# Editing a minibinder against CheY

The target was the chemotaxis protein CheY from Rhodospirillales.

Target sequence: MNVLIVEDNINFRRLLRTILTSIHVHDVMESEDGESALDLLRTYPADLVLLDWKMEPMDGLAFMHRLRQGPDSPNPTVPVIMVSGYTDAALIAQARDVGVNEFLAKPISAKSLMTRVIAVIDSPRPFVKSGRYYGPDRRRKQVPLKESERRNRS

Starting binder: MSFFEEFFELLEEYRKDLSDEERYDLENFLRDMFESFEDFYEQFGGNEEVMELFLNYMKDLMKDFAKKYEDFGEEVKKLFKKVLELLKEYWRNR

Backbone model:
């Protein structure tokens, strides 16, 4: 299994790699921005992309447009988990409209990340084209980000 | 006393000059951080390298959060420094 991490913060990239290694995901590539991520995807057969929403020069929205709908997209159907400090409903709806598969709010939990990664791999949604939408099937009930990230209290 | 109780007692000292919205945002951010900390401690508490990476990540998130509070940024930074010290003490004394 091949994972691409798209994140400009070195501490967060290293943490994400360590969590992935703990669930036996050993083939991991890293990119600091959306443009270099698109370049890497031309030669790296990613099964999953972990995408930080806020990036420069190319933000997560622009990256998703290029990935899902761009004429030169290297892997237009690759599953994407978006990671963001912004969790309002309008942002989540916008990201789903451009074909993001799953969401994680910062600060992440290790268990939540592992659960989402496993879910995307074990139960992939079929890709659909409906009107101007091109992305994973989204006709089932959404899971709220905040509640899905809570853990047992000590 | 629970970890959350110690934490909210610390928060009370620093929140006097915050608006209701700022206080709500700060409390939610810190609650989410503690839940994330408890998760990482449960999974990786015996791994010093992982816990140090996690604390550095938390520090970076706190810096980004503090940018929202131009008028109270220094006070929020002081609170965050004490929160990080509390988390380190909790991790190292367990």
């Amino acid at each position: 299994m091949n994972v691409l991490i798209v994140e400009d913060n070195i501490n967060f990239r290293r943490l994400l790699r360590t969590i992935l290694t703990s669930i036996h995901v050993h083939d991991v590539m890293e990119s600091e921005d959306g443009e270099s991520a698109l370049d890497l995807l031309r030669t790296y057969p990613a099964d999953l992309v972990l995408l930080d929403w806020k990036m420069e020069p190319m933000d997560g929205l622009a990256f998703m447009h290029r990935l899902r709908q761009g004429p030169d997209s290297p892997n237009p159907t690759v599953p994407v988990i978006m990671v963001s400090g912004y969790t309002d409903a309008a942002l989540i709806a916008q990201a789903r409209d451009v074909g993001v598969n799953e969401f994680l709010a910062k600060p992440i939990s290790a268990k939540s990340l592992m659960t989402r990664v496993i879910a995307v791999i074990d139960s992939p949604r079929p890709f659909v084209k409906s009107g101007r939408y091109y992305g994973p099937d989204r006709r089932r009930k959404q899971v709220p980000l905040k509640e899905s990230e809570r853990r047992n209290r000590s | 006393m629970s970890f959350f109780e110690e934490f909210f007692e610390l928060l009370e000292e620093y929140r006097k000059d915050l608006s209701d919205e700022e206080r709500y945002d700060l409390e939610n951010f810190l609650r989410d951080m503690f839940e994330s900390f408890e998760d990482f401690y449960e999974q990786f508490g015996g791994n010093e390298e992982v816990m140090e990476l996690f604390l550095n990540y938390m520090k970076d998130l706190m810096k980004d959060f503090a940018k929202k509070y131009e008028d109270f940024g220094e006070e929020v930074k002081k609170l965050f420094k004490k929160v990080l010290e509390l988390l380190k003490e909790y991790w190292r004394n367990r």

Every structure and binding outcome here was computed, and none was measured.

Mutant 1. The starting design took two edits, D to A at position 39 and V to I at position 50. D39, in binder helix 2, had rested against the target's S109 and A110 and hydrogen-bonded to the backbone of A110 and K111. V50, in helix 3, had only grazed the target's L15 and T18. Against the target, this form was predicted to perform far worse than the running best, and it was dropped. No reliable binding arrangement emerged. Alanine cannot make those side-chain hydrogen bonds, which makes it a likely cause, though the edits were not separated.

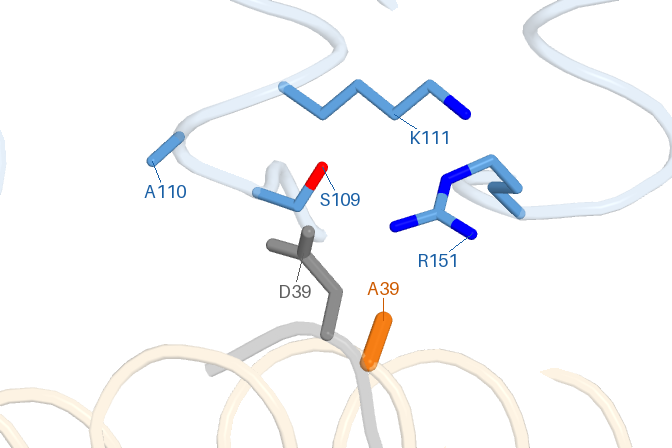
D to A at position 39 near the target's S109, A110 and K111, with the old side chain in gray, the new one in orange and target residues in blue. Only one of the repeated predictions is pictured each time, with dashes for its possible hydrogen bonds; a bond that most other predictions lack is treated as absent in the text.

Mutant 2. The edit was F to E at position 54, in helix 3, where the phenylalanine had leaned on the target's L15. The binder ended up binding far worse in the prediction, so F54 stayed. The complex could not be modelled with confidence. A charged carboxylate is probably a poor substitute for a greasy ring beside leucine, and it may also have disturbed the binder's own packing.

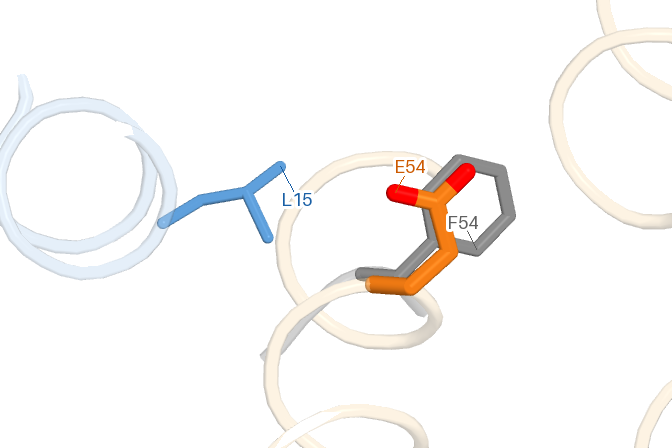
F to E at position 54, with the target's L15.

Mutant 3. Next came N to D at position 56, a helix 3 residue that lay against the target's N11. Predicted affinity showed no real departure from the running best, and the edit was not kept. D56 touched N11 too. The two side chains have nearly the same shape, and this contact seemed indifferent to the added charge.

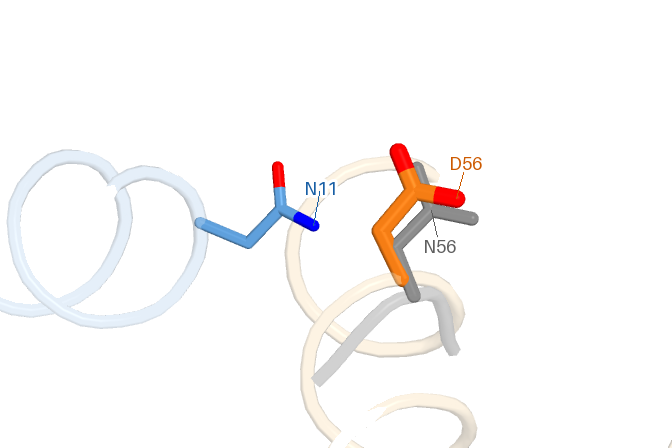
N to D at position 56, with the target's N11.

Mutant 4. This edit was D to N at position 39, the aspartate that met the target's S109 and bonded to the backbone of A110 and K111. It probably left the binder holding the target less tightly, going by the prediction, and D39 was retained. N39 kept the hydrogen bonds and lay against S109 and K111. The missing charge may explain the decline. A110 and K111 sit at the start of a target helix, where exposed backbone NH groups and the helix dipole favor a negative partner.

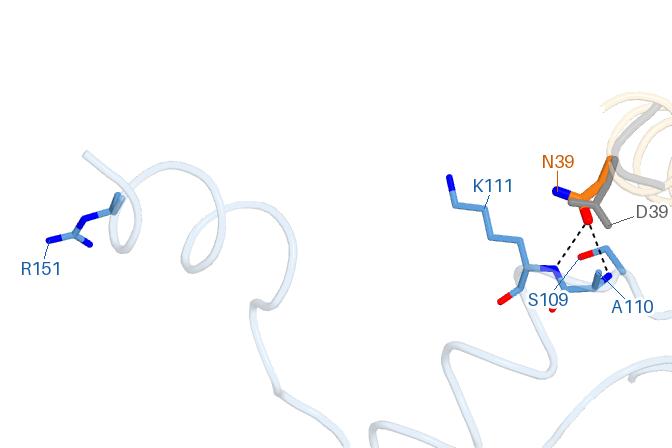
D to N at position 39, with the target's S109, A110 and K111.

Mutant 5. The edit was E to D at position 42, in helix 2, where the glutamate had no lasting contact with the target. The D42 form was predicted to perform on a par with the running best and was set aside. The aspartate made no stable contact either, so shortening the side chain apparently cost little.

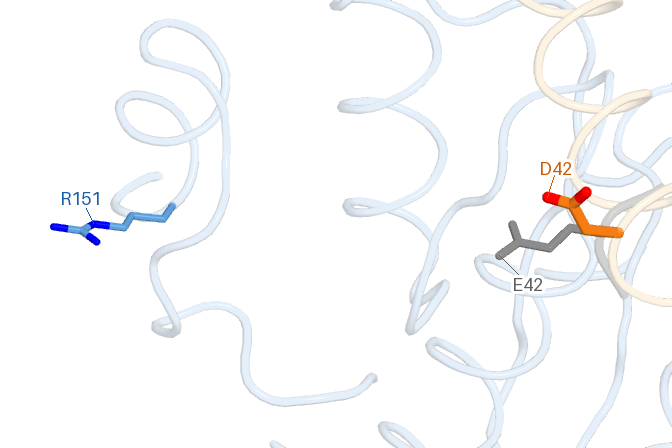
E to D at position 42, with the target's R151.

Mutant 6. Two edits came together, E to W at position 42 and D to K at position 60. E42 had made no regular contact, while D60, in helix 3, had hydrogen-bonded to the target's N9 and N11. The binder ended up with far worse predicted binding, and neither edit was kept. W42 found no steady partner, K60 only brushed N9, and the binder's N56 lost touch with N11. Replacing a short hydrogen-bond acceptor with a long, positive donor plausibly undid this polar patch, although the tryptophan may have contributed.

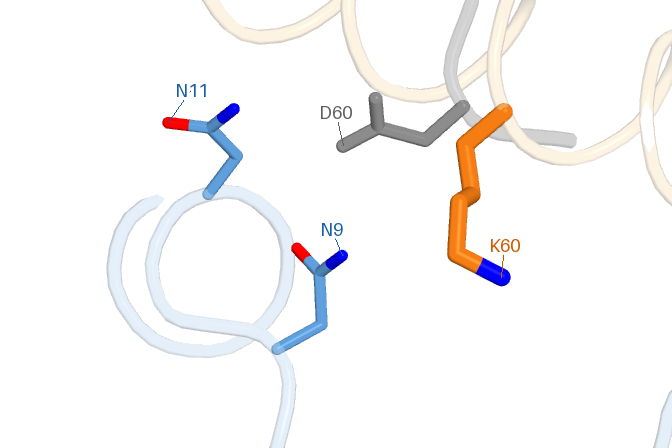
D to K at position 60, with the target's N9 and N11.

Mutant 7. The edit was E to K at position 38, a helix 2 residue with no persistent target contact. Computed affinity stayed about level with the running best, so E38 remained. K38 did not engage the target either, which probably explains why a full charge reversal mattered so little.

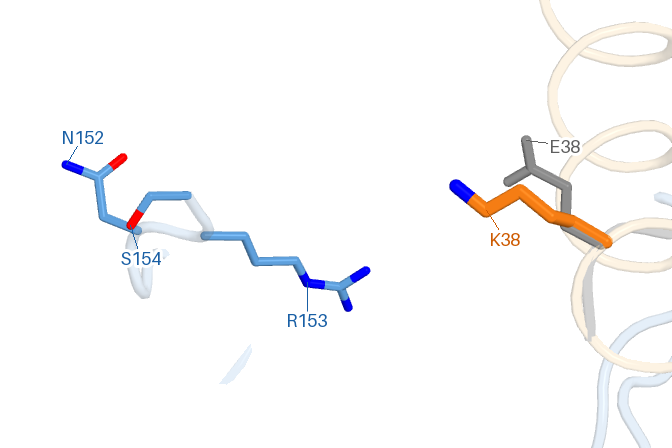
E to K at position 38, with the target's N152, R153 and S154.

Mutant 8. This mutant combined F to D at position 40 with E to Y at position 49. F40, in helix 2, had nestled among the target's L15, I19, I108, S109 and A110, while E49, in helix 3, had just skimmed R14. The pair was predicted to leave the binder holding on less tightly, and it was dropped. D40 touched S109 and bonded to the backbone of A110, and Y49 grazed T18. The binder's D39 now lay against K111 but lost its backbone hydrogen bonds, and F54 came away from L15. The aspartate probably left a hydrophobic patch uncovered and competed with D39, though its effect was not isolated.

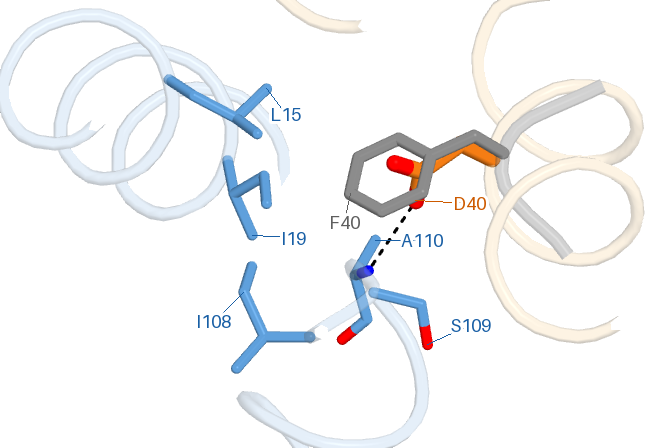
F to D at position 40, with the target's L15, I19, I108, S109 and A110.

Mutant 9. The edit was L to I at position 53, where the helix 3 leucine had sat against the target's R14 and L15. The I53 form was predicted to perform better, and it became the running best. Isoleucine touched the same residues, so the contacts alone did not explain the gain. Branching closer to the backbone may have given a snugger fit.

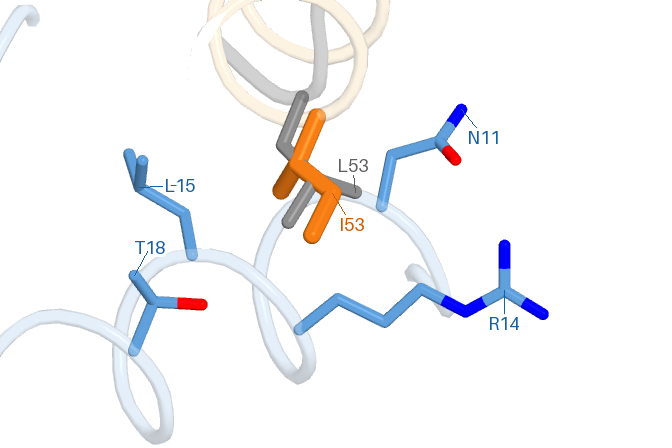
L to I at position 53, with the target's N11, R14, L15 and T18.

Mutant 10. With I53 in place, the edits were E to L at position 35 and D to A at position 39, both in helix 2. E35 had no consistent target contact, while D39 touched S109 and bonded to the backbone of A110 and K111. Modelled binding ended up far worse, and both edits were discarded. Neither new residue held a contact with the target. Alanine at 39 had now appeared in two large declines with different companion edits, pointing to the lost aspartate as the likely cause.

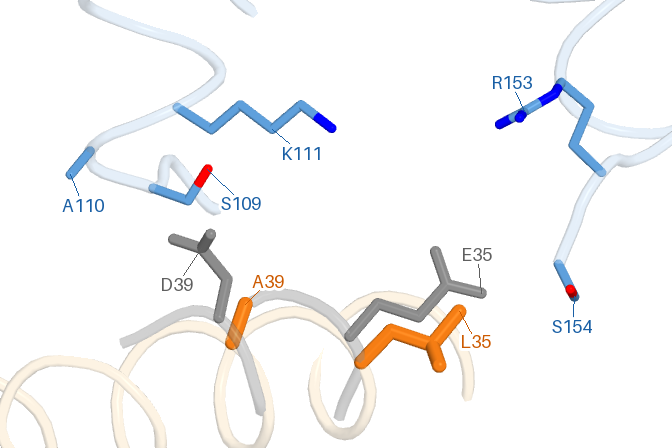
D to A at position 39 and E to L at position 35, with the target's S109, A110, K111, R153 and S154.

Mutant 11. D to N at position 39 was tried again, now alongside I53, replacing the aspartate that met the target's S109, A110 and K111. Predicted affinity declined from the running best, and D39 stayed. N39 reproduced both the contact with S109 and the backbone hydrogen bonds. This again suggested that a neutral amide is a weaker partner here than a carboxylate.

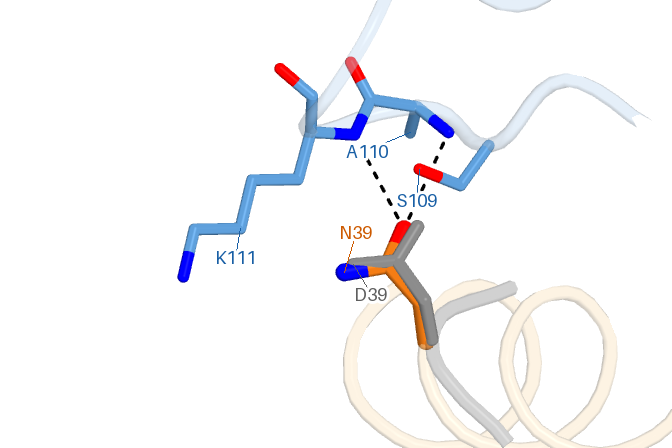
D to N at position 39 in the I53 binder, with the target's S109, A110 and K111.

Mutant 12. The edits were F to N at position 44 and F to Y at position 54. F44, in helix 2, had rested on the target's S22, and F54 on L15. Together they probably left the binder far less tightly bound, according to the prediction, and neither was carried forward. N44 had no lasting hold on the target, whereas Y54 still met L15. Losing the ring at 44 could explain the result, but so could placing a hydroxyl in hydrophobic surroundings at 54.

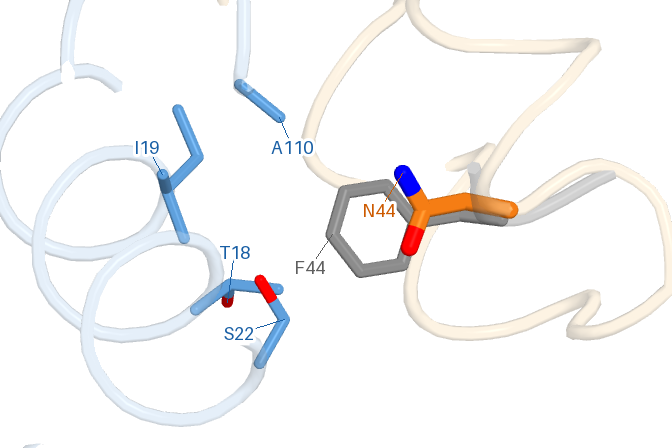
F to N at position 44, with the target's T18, I19, S22 and A110.

Mutant 13. The edit was D to P at position 39, replacing the side chain that touched the target's S109 and bonded to the backbone of A110 and K111. The P39 form was computed to perform far worse than the running best and was dropped. It made only glancing contact with S109. Proline has no side-chain acceptor for those bonds, and it may also have distorted helix 2.

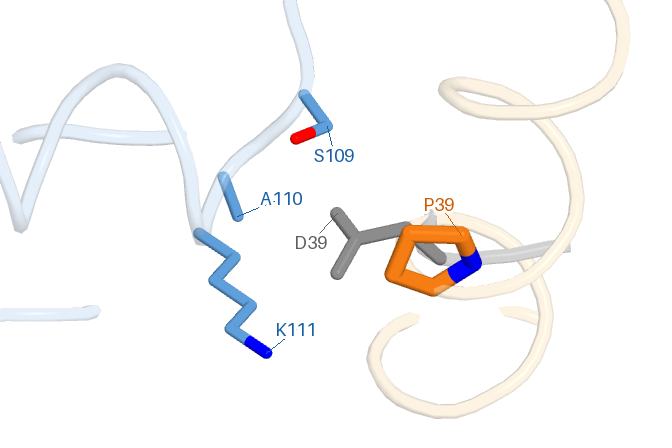
D to P at position 39, with the target's S109, A110 and K111.

Mutant 14. This mutant paired Q to T at position 43 with Y to E at position 57. Q43, in helix 2, had lightly touched the target's A110. Y57, in helix 3, had lain against F12, L15 and P107 and hydrogen-bonded to the backbone of I108. The binder ended up with far worse predicted binding, so the running best stood.

T43 still only grazed A110, while E57 touched F12 and formed a salt bridge with the target's K106. Elsewhere, the binder's M33 and F54 reached P107, and E49 formed a salt bridge with R14. However, the binder's D32 left P107, and S36 and D39 lost their backbone bonds to I108 and A110, respectively. The new salt bridges seemingly could not make up for the tyrosine and the bonds around it, though a role for T43 could not be excluded.

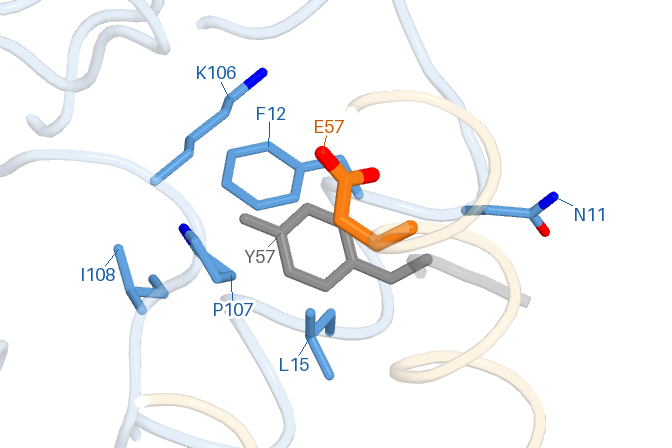
Y to E at position 57, with the target's F12, L15, K106, P107 and I108.

Mutant 15. The edits were F to H at position 34 and Q to V at position 43, both in helix 2. F34 had no regular target contact, and Q43 had only skimmed A110. Predicted affinity improved, and this mutant became the running best. H34 made no steady contact, but V43 settled against the target's K111 and M114. The binder's D39 also gained a hydrogen bond to S109, F40 gained contact with I108, and E42 reached K111. Valine plausibly suited the methionine and the lysine's hydrocarbon stem, but an indirect effect of H34 remained possible.

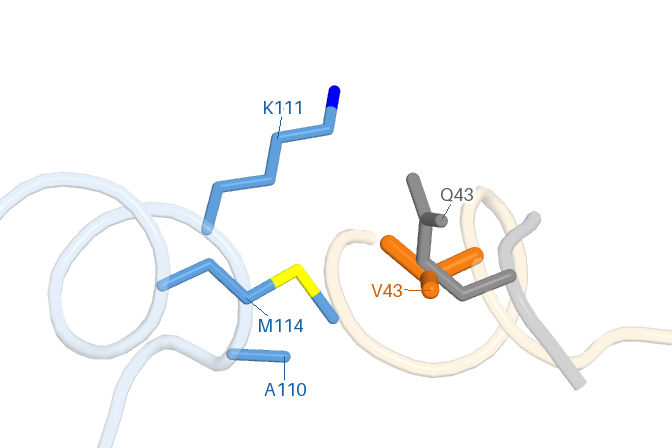
Q to V at position 43, with the target's A110, K111 and M114.

Mutant 16. The edit was F to M at position 40, whose ring lay among the target's L15, I19, I108 and A110. By the prediction, it probably left the binder holding the target about as tightly, and F40 was kept. M40 touched I19, S109 and A110 but no longer L15 or I108. The binder's V43 traded M114 for A110, E42 lost K111, and F54 gained L15. A flexible hydrophobic side chain could apparently stand in for the ring as its neighbors adjusted.

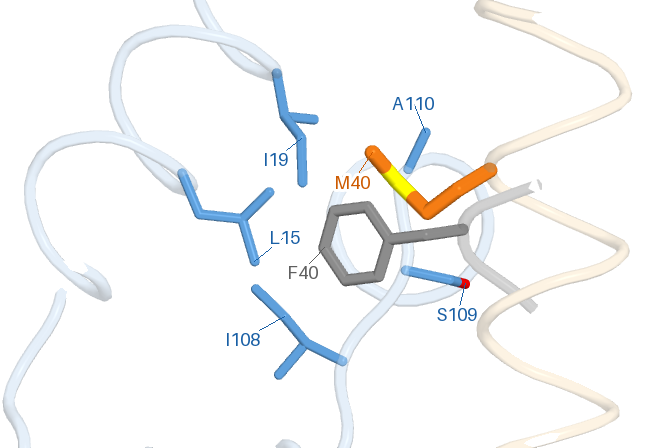
F to M at position 40, with the target's L15, I19, I108, S109 and A110.

The best design overall was mutant 15, carrying L to I at position 53, F to H at position 34 and Q to V at position 43. It was predicted to bind far better than the start, with a confidently modelled interface.

Final binder: MSFFEEFFELLEEYRKDLSDEERYDLENFLRDMHESFEDFYEVFGGNEEVMEIFLNYMKDLMKDFAKKYEDFGEEVKKLFKKVLELLKEYWRNR

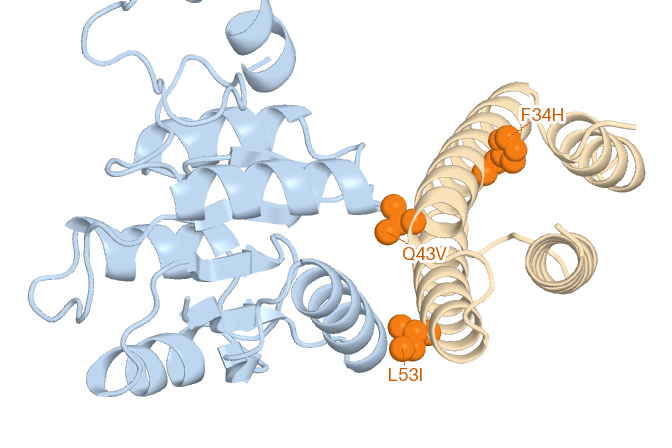
The whole final complex, with the target in pale blue, the binder in pale orange and the side chains that differ from the start as orange spheres.

The predictions favored a hydrophobic center held between polar anchors. The best-supported anchor was the binder's D39, whose carboxylate met the target's S109 and the backbone of A110 and K111. Even asparagine fell short there. Other hydrogen bonds ran from the binder's D60 to N9 and N11, and from its S36 and Y57 to the backbone of I108.

In the center, the predictions favored phenylalanine or methionine at binder position 40, over the target's I19 and A110, and keeping Y57 against F12, L15 and P107. Isoleucine beat leucine at 53, and F54 was best left alone. The favored design also placed V43 against K111 and M114, F44 against T18, I19 and S22, and E42 in a salt bridge with K111, while the binder's D32 and L61 flanked P107.

The predictions argued against acidic residues at binder positions 40, 54 and 57, lysine at 60, asparagine at 44, and alanine or proline at 39. Of these, only glutamate at 54 and proline at 39 were tried alone. Lysine at 38 and aspartate at 42 or 56 made little predicted difference when tried in the starting design.